The starting design was a nanobody (VHH) against a bacterial YgjP-like metallopeptidase domain-containing protein.

Target sequence: MKVKENNEPPVVQLLNNEIVLRVPDGADLETRRSVLQDWYHLQLEMVIPPLITKWESILNVSVRRFSIRSMKTRWGSCTPKTRSIRFNLELVKRAPECLEYIVVHELVHLLEASHNSKFKTLMDRFYPKWKFYRKELRSLPIKA

Starting nanobody: EVQLVESGGGLVQAGGSLRLSCVASGINIQSNPLAWYRQPPGNERDWVATILILWEFYADSVKGRFTVSRDNAKNTLYLQMNSLEPEDTATYYCWDGMNKIWGQGTLVTVSS

A model of the two together, with the target as the first chain:
């Protein structure tokens, strides 16, 4: 990723197969991080809702709300009582199947809150390669 | 004036191919998160594909048959549709997630 400064509104671009972050002249580190995070957030906003809609229908569950956040230790979380789900912003950097795995994983928590044998049976049924993607995500550090 | 204009739709036999184009004017869609949706006759608009900076995502019903791509020099989003089926009959719309605008649509009819 390259950072270029100008007096134009902040933008993220793909140029010559590189991600270029354009920021105001003299933008500090926090401003640069914010522009990039907003850009990543927009990317996930384009994909997570269709995936949620798909899996709500397949699993016969309902998600009341979701959010996308930087998370240090988890790829996602589910609060079953409120049917609220949080997705890690870093998922934007992973393969599509890894993102879908996390969507399924968190929605299955609406059926089974703990990682018990019932949870694993549901994952085996609905996303059979889930152990492979779990391993892929665990082998890469989550960056803050 | 800002707009997205789809083209390339038409009548095609099952098993055939079409390439849809979505040309942006009045805005630069380079590197924007872009998507294709479709609305089958008498049904709601369904998501088809999304193109991000690093990734493409596809609805299960079109994986392996459709490919989304972009040409930044032409300010254009594409949808290559292969192995078309009658169930692919719909009006296809492009969507710019950055600017929150829809195209006007292009009709694809797949005959058996």
């Amino acid at each position: 990723m390259k950072v270029k400064e100008n007096n134009e509104p902040p933008v993220v671009q793909l140029l010559n197969n590189e991600i270029v972050l354009r920021v105001p002249d003299g933008a500090d580190l926090e401003t640069r991080r914010s522009v990039l995070q907003d850009w990543y957030h927009l990317q996930l906003e384009m994909v997570i809702p269709p995936l949620i809609t798909k899996w709500e229908s397949i699993l016969n569950v309902s998600v009341r709300r979701f959010s996308i956040r930087s998370m240090k230790t988890r790829w996602g979380s589910c609060t079953p009582k409120t049917r609220s789900i949080r997705f890690n912003l870093e998922l934007v950097k992973r393969a599509p199947e890894c993102l879908e795995y996390i969507v399924v994983h968190e929605l299955v928590h609406l059926l089974e809150a703990s990682h018990n044998s019932k949870f694993k049976t549901l994952m085996d049924r609905f996303y059979p390669k889930w152990k492979f993607y779990r391993k892929e995500l665990r082998s890469l550090p989550i960056k803050a | 004036e800002v707009q997205l204009v789809e083209s390339g739709g038409g009548l095609v036999q099952a098993g055939g191919s079409l390439r849809l184009s979505c040309v942006a004017s009045g805005i630069n869609i380079q590197s924007n998160p872009l998507a294709w949706y479709r609305q089958p006759p008498g049904n709601e608009r369904d998501w088809v594909a999304t193109i991000l900076i690093l990734w493409e995502f596809y609805a299960d019903s079109v994986k392996g048959r459709f490919t989304v791509s972009r040409d930044n020099a032409k300010n254009t989003l594409y949808l290559q549709m292969n192995s078309l089926e009658p169930e692919d009959t719909a009006t296809y719309y492009c969507w710019d997630g950055m600017n929150k605008i829809w195209g006007q649509g292009t009709l694809v009819t797949v005959s058996s």

All structures and outcomes here were predicted by computer, and none was measured. Residues are numbered sequentially along each chain, not by an antibody scheme.

The nanobody sat across a largely nonpolar target helix bearing Trp39, Leu42, Met46 and Val47, covering it with Pro33 of CDR1, Thr50, Leu52 and Ile53 of CDR2, and Trp95 and Met98 of CDR3. At the target's strands, binder Ser31 hydrogen bonded to the Leu14 backbone and binder Leu54 met Ile19. Binder Trp55 and Phe57 lay around target Pro96. From the framework, Trp47 rested on target Pro50, and Asp60 formed a salt bridge with target Lys54 while lying near the like-charged Glu100.

## Candidate 1

Four changes were made together: serine 31 to phenylalanine, asparagine 32 to methionine and proline 33 to methionine in CDR1, and methionine 98 to phenylalanine in CDR3. The predicted effect was strongly negative, and the nanobody could no longer be placed reliably. Binder Pro33 and Met98 had both rested on target Trp39 and Leu42. Bulkier side chains may have crowded this surface, but no single change could be blamed.

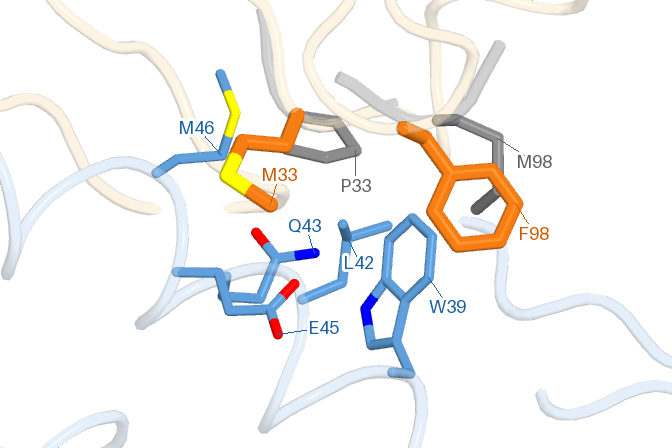
Proline 33 to methionine and methionine 98 to phenylalanine, overlaid on the earlier pose, with old side chains gray, new ones orange and target residues including Trp39, Leu42 and Met46 blue. Only one of the repeated predictions is pictured each time, with dashes for its possible hydrogen bonds; only those that persist from model to model count as bonds in the text.

## Candidate 2

Changing phenylalanine 57 to tyrosine in CDR2 had a positive predicted effect, and this candidate became the parent sequence, the base for further changes. The ring kept its place against target Val47, Pro96 and Leu99. Elsewhere, binder Leu52 reached target Met46, while binder Leu54 left target Ile19. The new hydroxyl showed no hydrogen bond to the target, so the contacts did not clearly explain the gain.

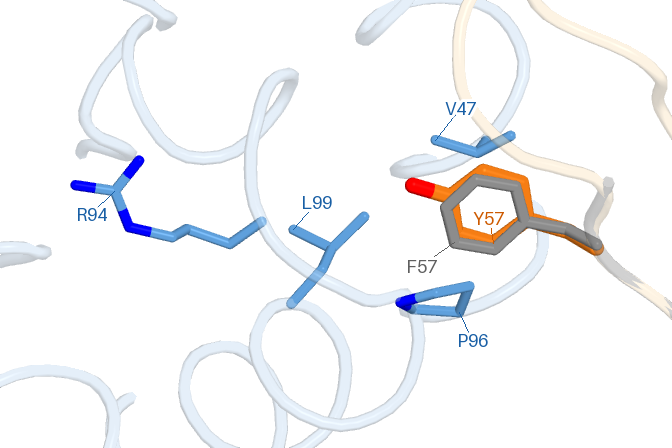
Phenylalanine 57 to tyrosine, with target Val47, Pro96 and Leu99.

## Candidate 3

For leucine 54 to tyrosine, also in CDR2, the predicted effect was positive, and the change was carried forward. The leucine had lain against target Lys93. Tyrosine kept that contact and both packed against and hydrogen bonded to target Tyr40, while binder Trp55 gained a hydrogen bond to the Lys93 backbone. A longer, aromatic side chain with a polar tip probably bridged these parts of the target better.

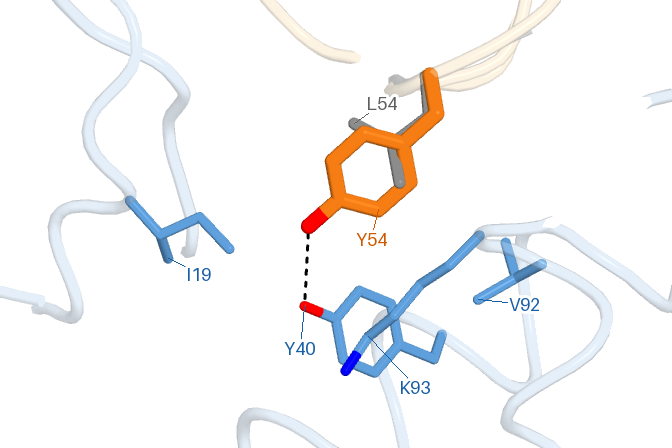
Leucine 54 to tyrosine, with target Ile19, Tyr40, Val92 and Lys93.

## Candidate 4

Glutamine 30 to glutamate in CDR1 was neutral in its predicted effect, so the parent sequence was retained. Glutamine had only grazed target Leu14 and Leu15, and glutamate similarly skimmed Gln13 and Leu15. The new charge apparently found no partner at this edge of the interface.

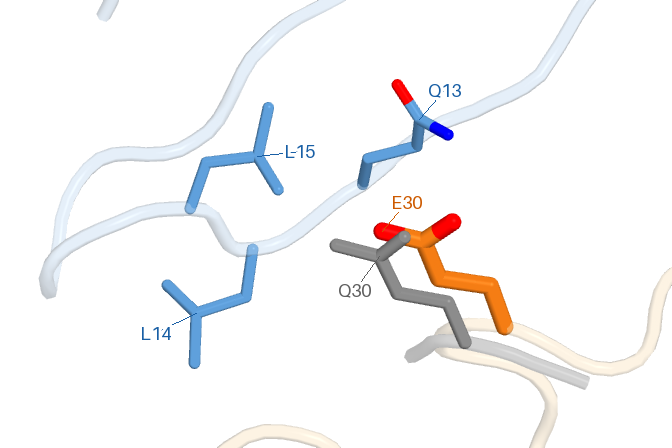
Glutamine 30 to glutamate, beside target Gln13, Leu14 and Leu15.

## Candidate 5

The predicted effect of tyrosine 57 to leucine was strongly negative. Leucine still met target Val47 and Pro96 but no longer Leu99. Binder Trp55 picked up target Val92 and Leu99, yet binder Pro33 and Ile53 both lost hold of target Gln43. Hydrophobicity alone seemed insufficient here, and the reach of a flat ring may have helped seat the neighboring loops.

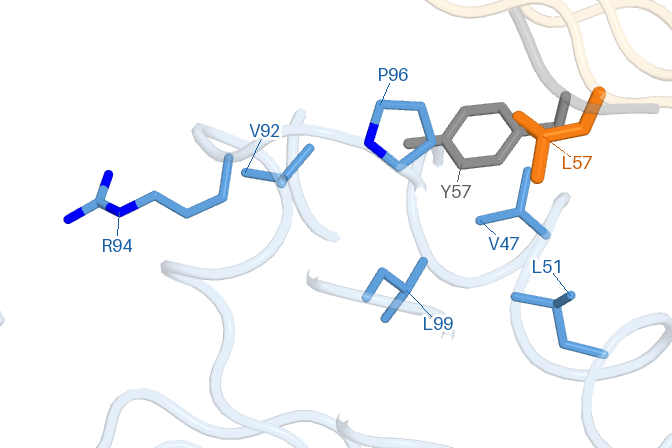
Tyrosine 57 to leucine, among target Val47, Val92, Pro96 and Leu99.

## Candidate 6

In CDR3, glycine 97 to tyrosine had a large negative predicted effect. Glycine had made only glancing contact with target Leu42 and Met46. Tyrosine settled against Met46, but binder Pro33 lost its contact with target Gln43. The rigid ring may have nudged the nanobody out of position, costing more than the added packing returned.

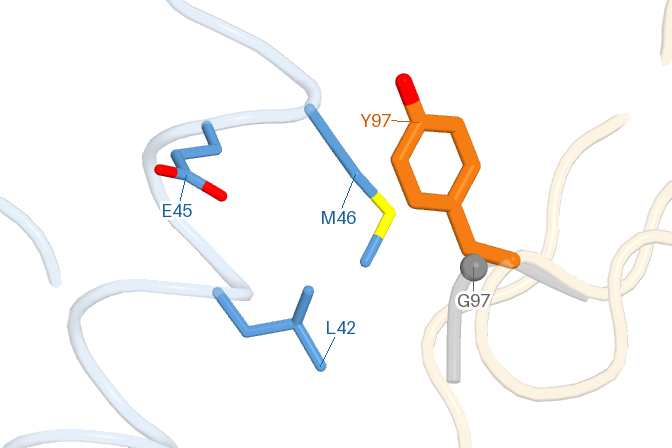
Glycine 97 to tyrosine, near target Leu42, Glu45 and Met46.

## Candidate 7

This candidate combined glutamine 30 to glutamate and serine 31 to valine in CDR1 with leucine 52 to alanine and tryptophan 55 to asparagine in CDR2. The predicted effect was positive, and all four entered the parent sequence.

Where Ser31 had touched target Gln13 and bonded to the Leu14 backbone, Val31 nestled among Val12, Gln13, Leu14 and Trp39, its own backbone hydrogen bonding to Trp39. Binder Glu30 now supplied the bond to Leu14. In CDR2, Ala52 gave up target Met46 and Val47 but kept Gln43. Asn55 held fewer contacts than the tryptophan, retaining target Pro96 and the hydrogen bond to the Arg94 backbone. Binder Thr50 gained a hydrogen bond to the target's Met46 backbone. A slimmer CDR2 may have let CDR1 settle closer, though no one change could be credited.

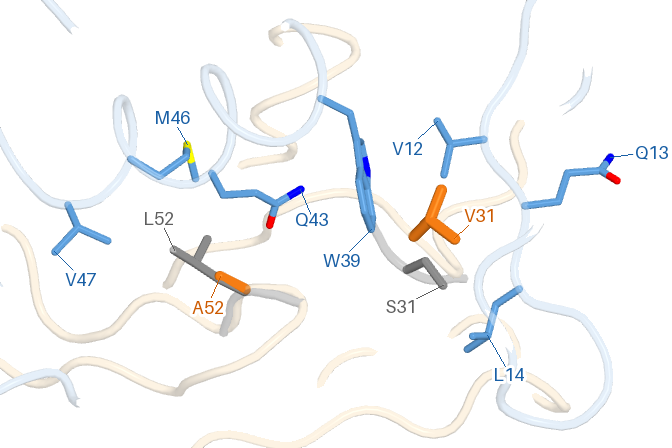
Serine 31 to valine and leucine 52 to alanine, with target Val12, Leu14, Trp39, Gln43 and Val47.

## Candidate 8

Changing tryptophan 95 to glutamine in CDR3 left the prediction essentially level, and the parent sequence kept tryptophan. Both side chains lay against target Met46, which suggested that this contact did not require a large aromatic ring.

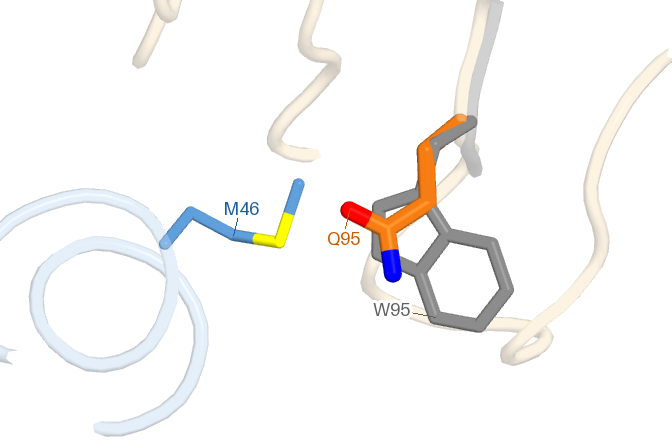
Tryptophan 95 to glutamine, beside target Met46.

## Candidate 9

Glutamate 30 to serine had a negligible predicted effect and was not adopted. The shorter side chain lost the hydrogen bond to the target's Leu14 backbone and only brushed that residue. Together with candidate 4, this implied that binder position 30 contributed little, even when it formed a hydrogen bond.

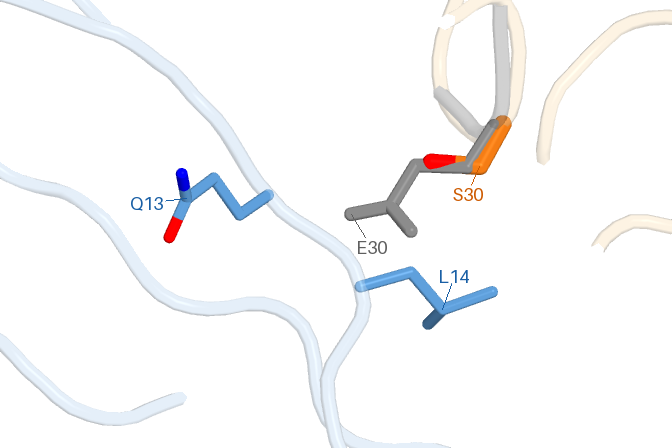
Glutamate 30 to serine, with target Gln13 and Leu14.

## Candidate 10

Isoleucine 53 to threonine, asparagine 55 to lysine and tyrosine 57 to phenylalanine in CDR2 were combined with glycine 97 to phenylalanine in CDR3. Their predicted effect was sharply negative, with no dependable arrangement of the complex. In the parent sequence, Ile53 had covered target Trp39 and Gln43, and Asn55 had bonded to the target's Arg94 backbone. Phe57 had been compatible with the starting pose, whereas a ring at position 97 had already fared badly, but the individual contributions could not be separated.

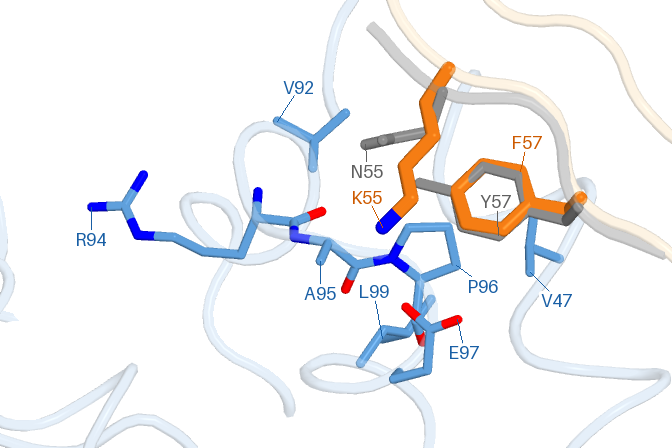
Tyrosine 57 to phenylalanine and asparagine 55 to lysine, overlaid on the earlier pose near target Val47, Arg94, Pro96 and Leu99.

## Candidate 11

Valine 31 to glutamate, proline 33 to leucine and leucine 34 to isoleucine in CDR1, along with tyrosine 54 to lysine in CDR2, gave a strongly negative predicted effect. Binder Glu31 hydrogen bonded to target Gln13 and reached Val11, but abandoned Val12, Leu14 and Trp39. Binder Lys54 lost the bond to target Tyr40 and only skirted the site the tyrosine had filled. Binder Leu33 added contact with Trp39, and Ile34 remained peripheral. Placing charges on largely nonpolar patches was a plausible cause, though untested separately here.

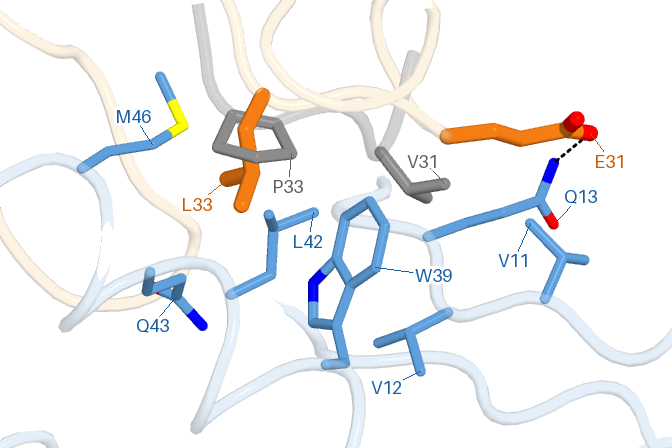
Valine 31 to glutamate and proline 33 to leucine, with the earlier binder overlaid on the new pose beside target Val11, Gln13, Trp39 and Leu42.

## Candidate 12

With tyrosine 57 to glutamine, the predicted effect was negative by a wide margin. Glutamine touched target Val47 and Leu51 but let go of Pro96 and Leu99. Binder Thr50 and Tyr54 also lost their hydrogen bonds to target Met46 and Tyr40, respectively, suggesting that the ring helped position the rest of CDR2.

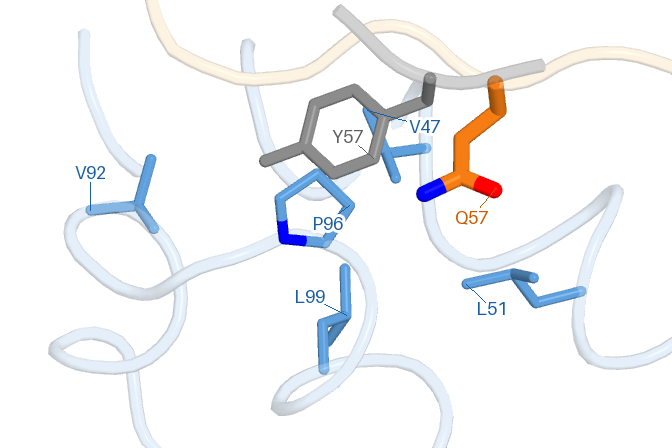
Tyrosine 57 to glutamine, with target Val47, Leu51, Pro96 and Leu99.

## Candidate 13

Tyrosine 57 to serine produced a large negative predicted effect, and no trustworthy pose emerged. Serine retained a hydroxyl but was presumably too short to cover target Val47, Pro96 and Leu99 as the ring had.

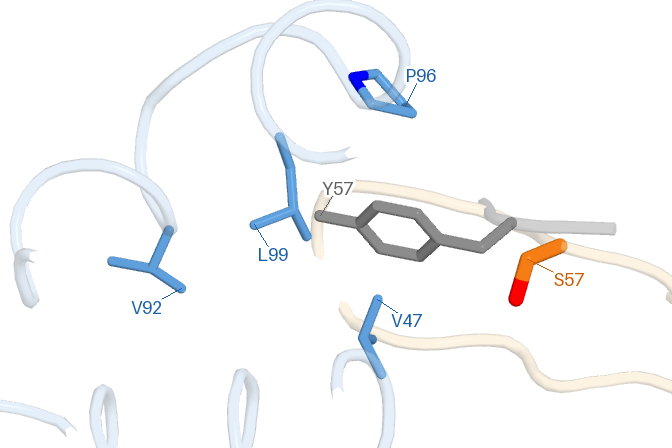
Tyrosine 57 to serine, shown with target Val47, Val92, Pro96 and Leu99.

## Candidate 14

The change of tyrosine 57 to lysine was strongly negative in its predicted effect and left the nanobody's placement uncertain. Lysine offered length, but a flexible, charged chain was probably a poor match for the nonpolar patch of target Val47, Pro96 and Leu99.

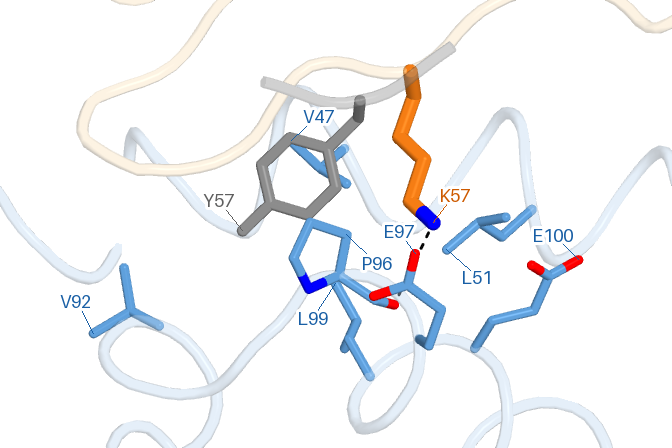
Tyrosine 57 to lysine, shown with target Val47, Pro96, Glu97, Leu99 and Glu100.

## Candidate 15

For tyrosine 54 to aspartate, the predicted effect was heavily negative. Tyrosine had fitted among target Ile19, Tyr40, Val92 and Lys93, whereas aspartate made no lasting contact. Binder Ile53 gained contact with Tyr40 but lost its backbone hydrogen bond to target Gln43. A short carboxylate probably could neither fill the site nor readily shed its water there.

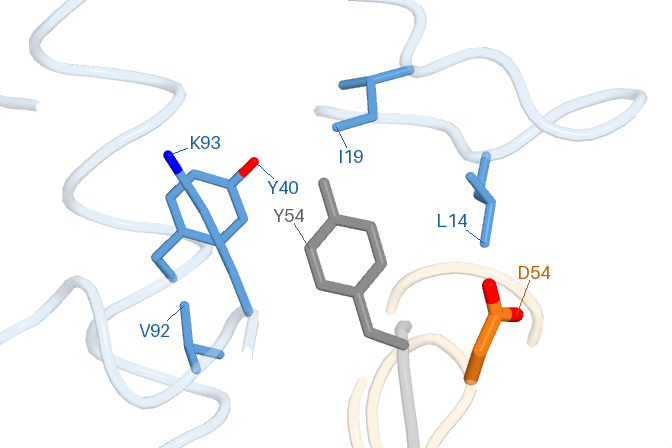
Tyrosine 54 to aspartate, with target Ile19, Tyr40, Val92 and Lys93.

## Candidate 16

Glycine 97 to lysine had no appreciable predicted effect, and the parent sequence stood. Lysine lay along target Glu45 and Met46 and formed a salt bridge with Glu45, while binder Tyr54 lost contact with target Ile19. The gain and loss may have offset each other. Position 97 apparently accommodated a flexible chain more easily than a ring.

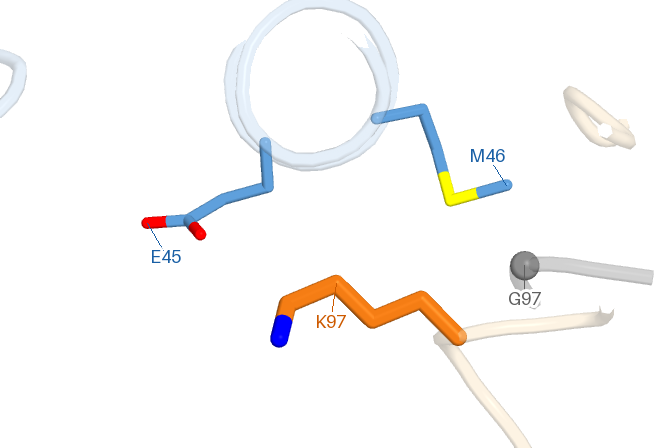
Glycine 97 to lysine, beside target Glu45 and Met46.

## The final design

Candidate 7 was the best design overall, with a confidently modelled interface and predicted binding far better than at the start. It carried Glu30, Val31, Ala52, Tyr54, Asn55 and Tyr57.

Final sequence: EVQLVESGGGLVQAGGSLRLSCVASGINIEVNPLAWYRQPPGNERDWVATIAIYNEYYADSVKGRFTVSRDNAKNTLYLQMNSLEPEDTATYYCWDGMNKIWGQGTLVTVSS

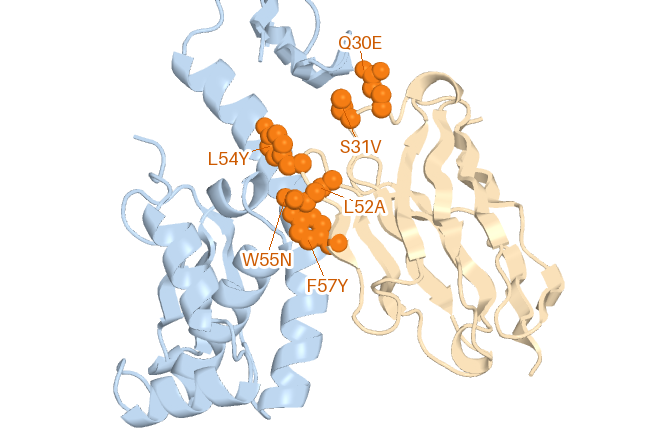
The final complex, with the target pale blue, the binder pale orange and side chains that differ from the start as orange spheres.

## What the target wants

The predictions favored two aromatic anchors in CDR2. At binder position 57, facing target Val47, Pro96 and Leu99, tyrosine did better than phenylalanine and far better than leucine, glutamine, serine or lysine. At position 54, they favored a tyrosine that filled the space among target Ile19, Val92 and Lys93 and hydrogen bonded to Tyr40.

Around these anchors, binder Pro33, Thr50 and Ile53 covered the target helix. A compact, nonpolar Val31 and the smaller Ala52 and Asn55 were favored as a group, while positions 30 and 95 tolerated the polar replacements tried. The predictions argued against removing the ring at 57, placing aspartate at 54 or adding a ring at 97 and, less certainly because the changes came in combination, against lysine at 54 and added bulk or charge at 31 to 33.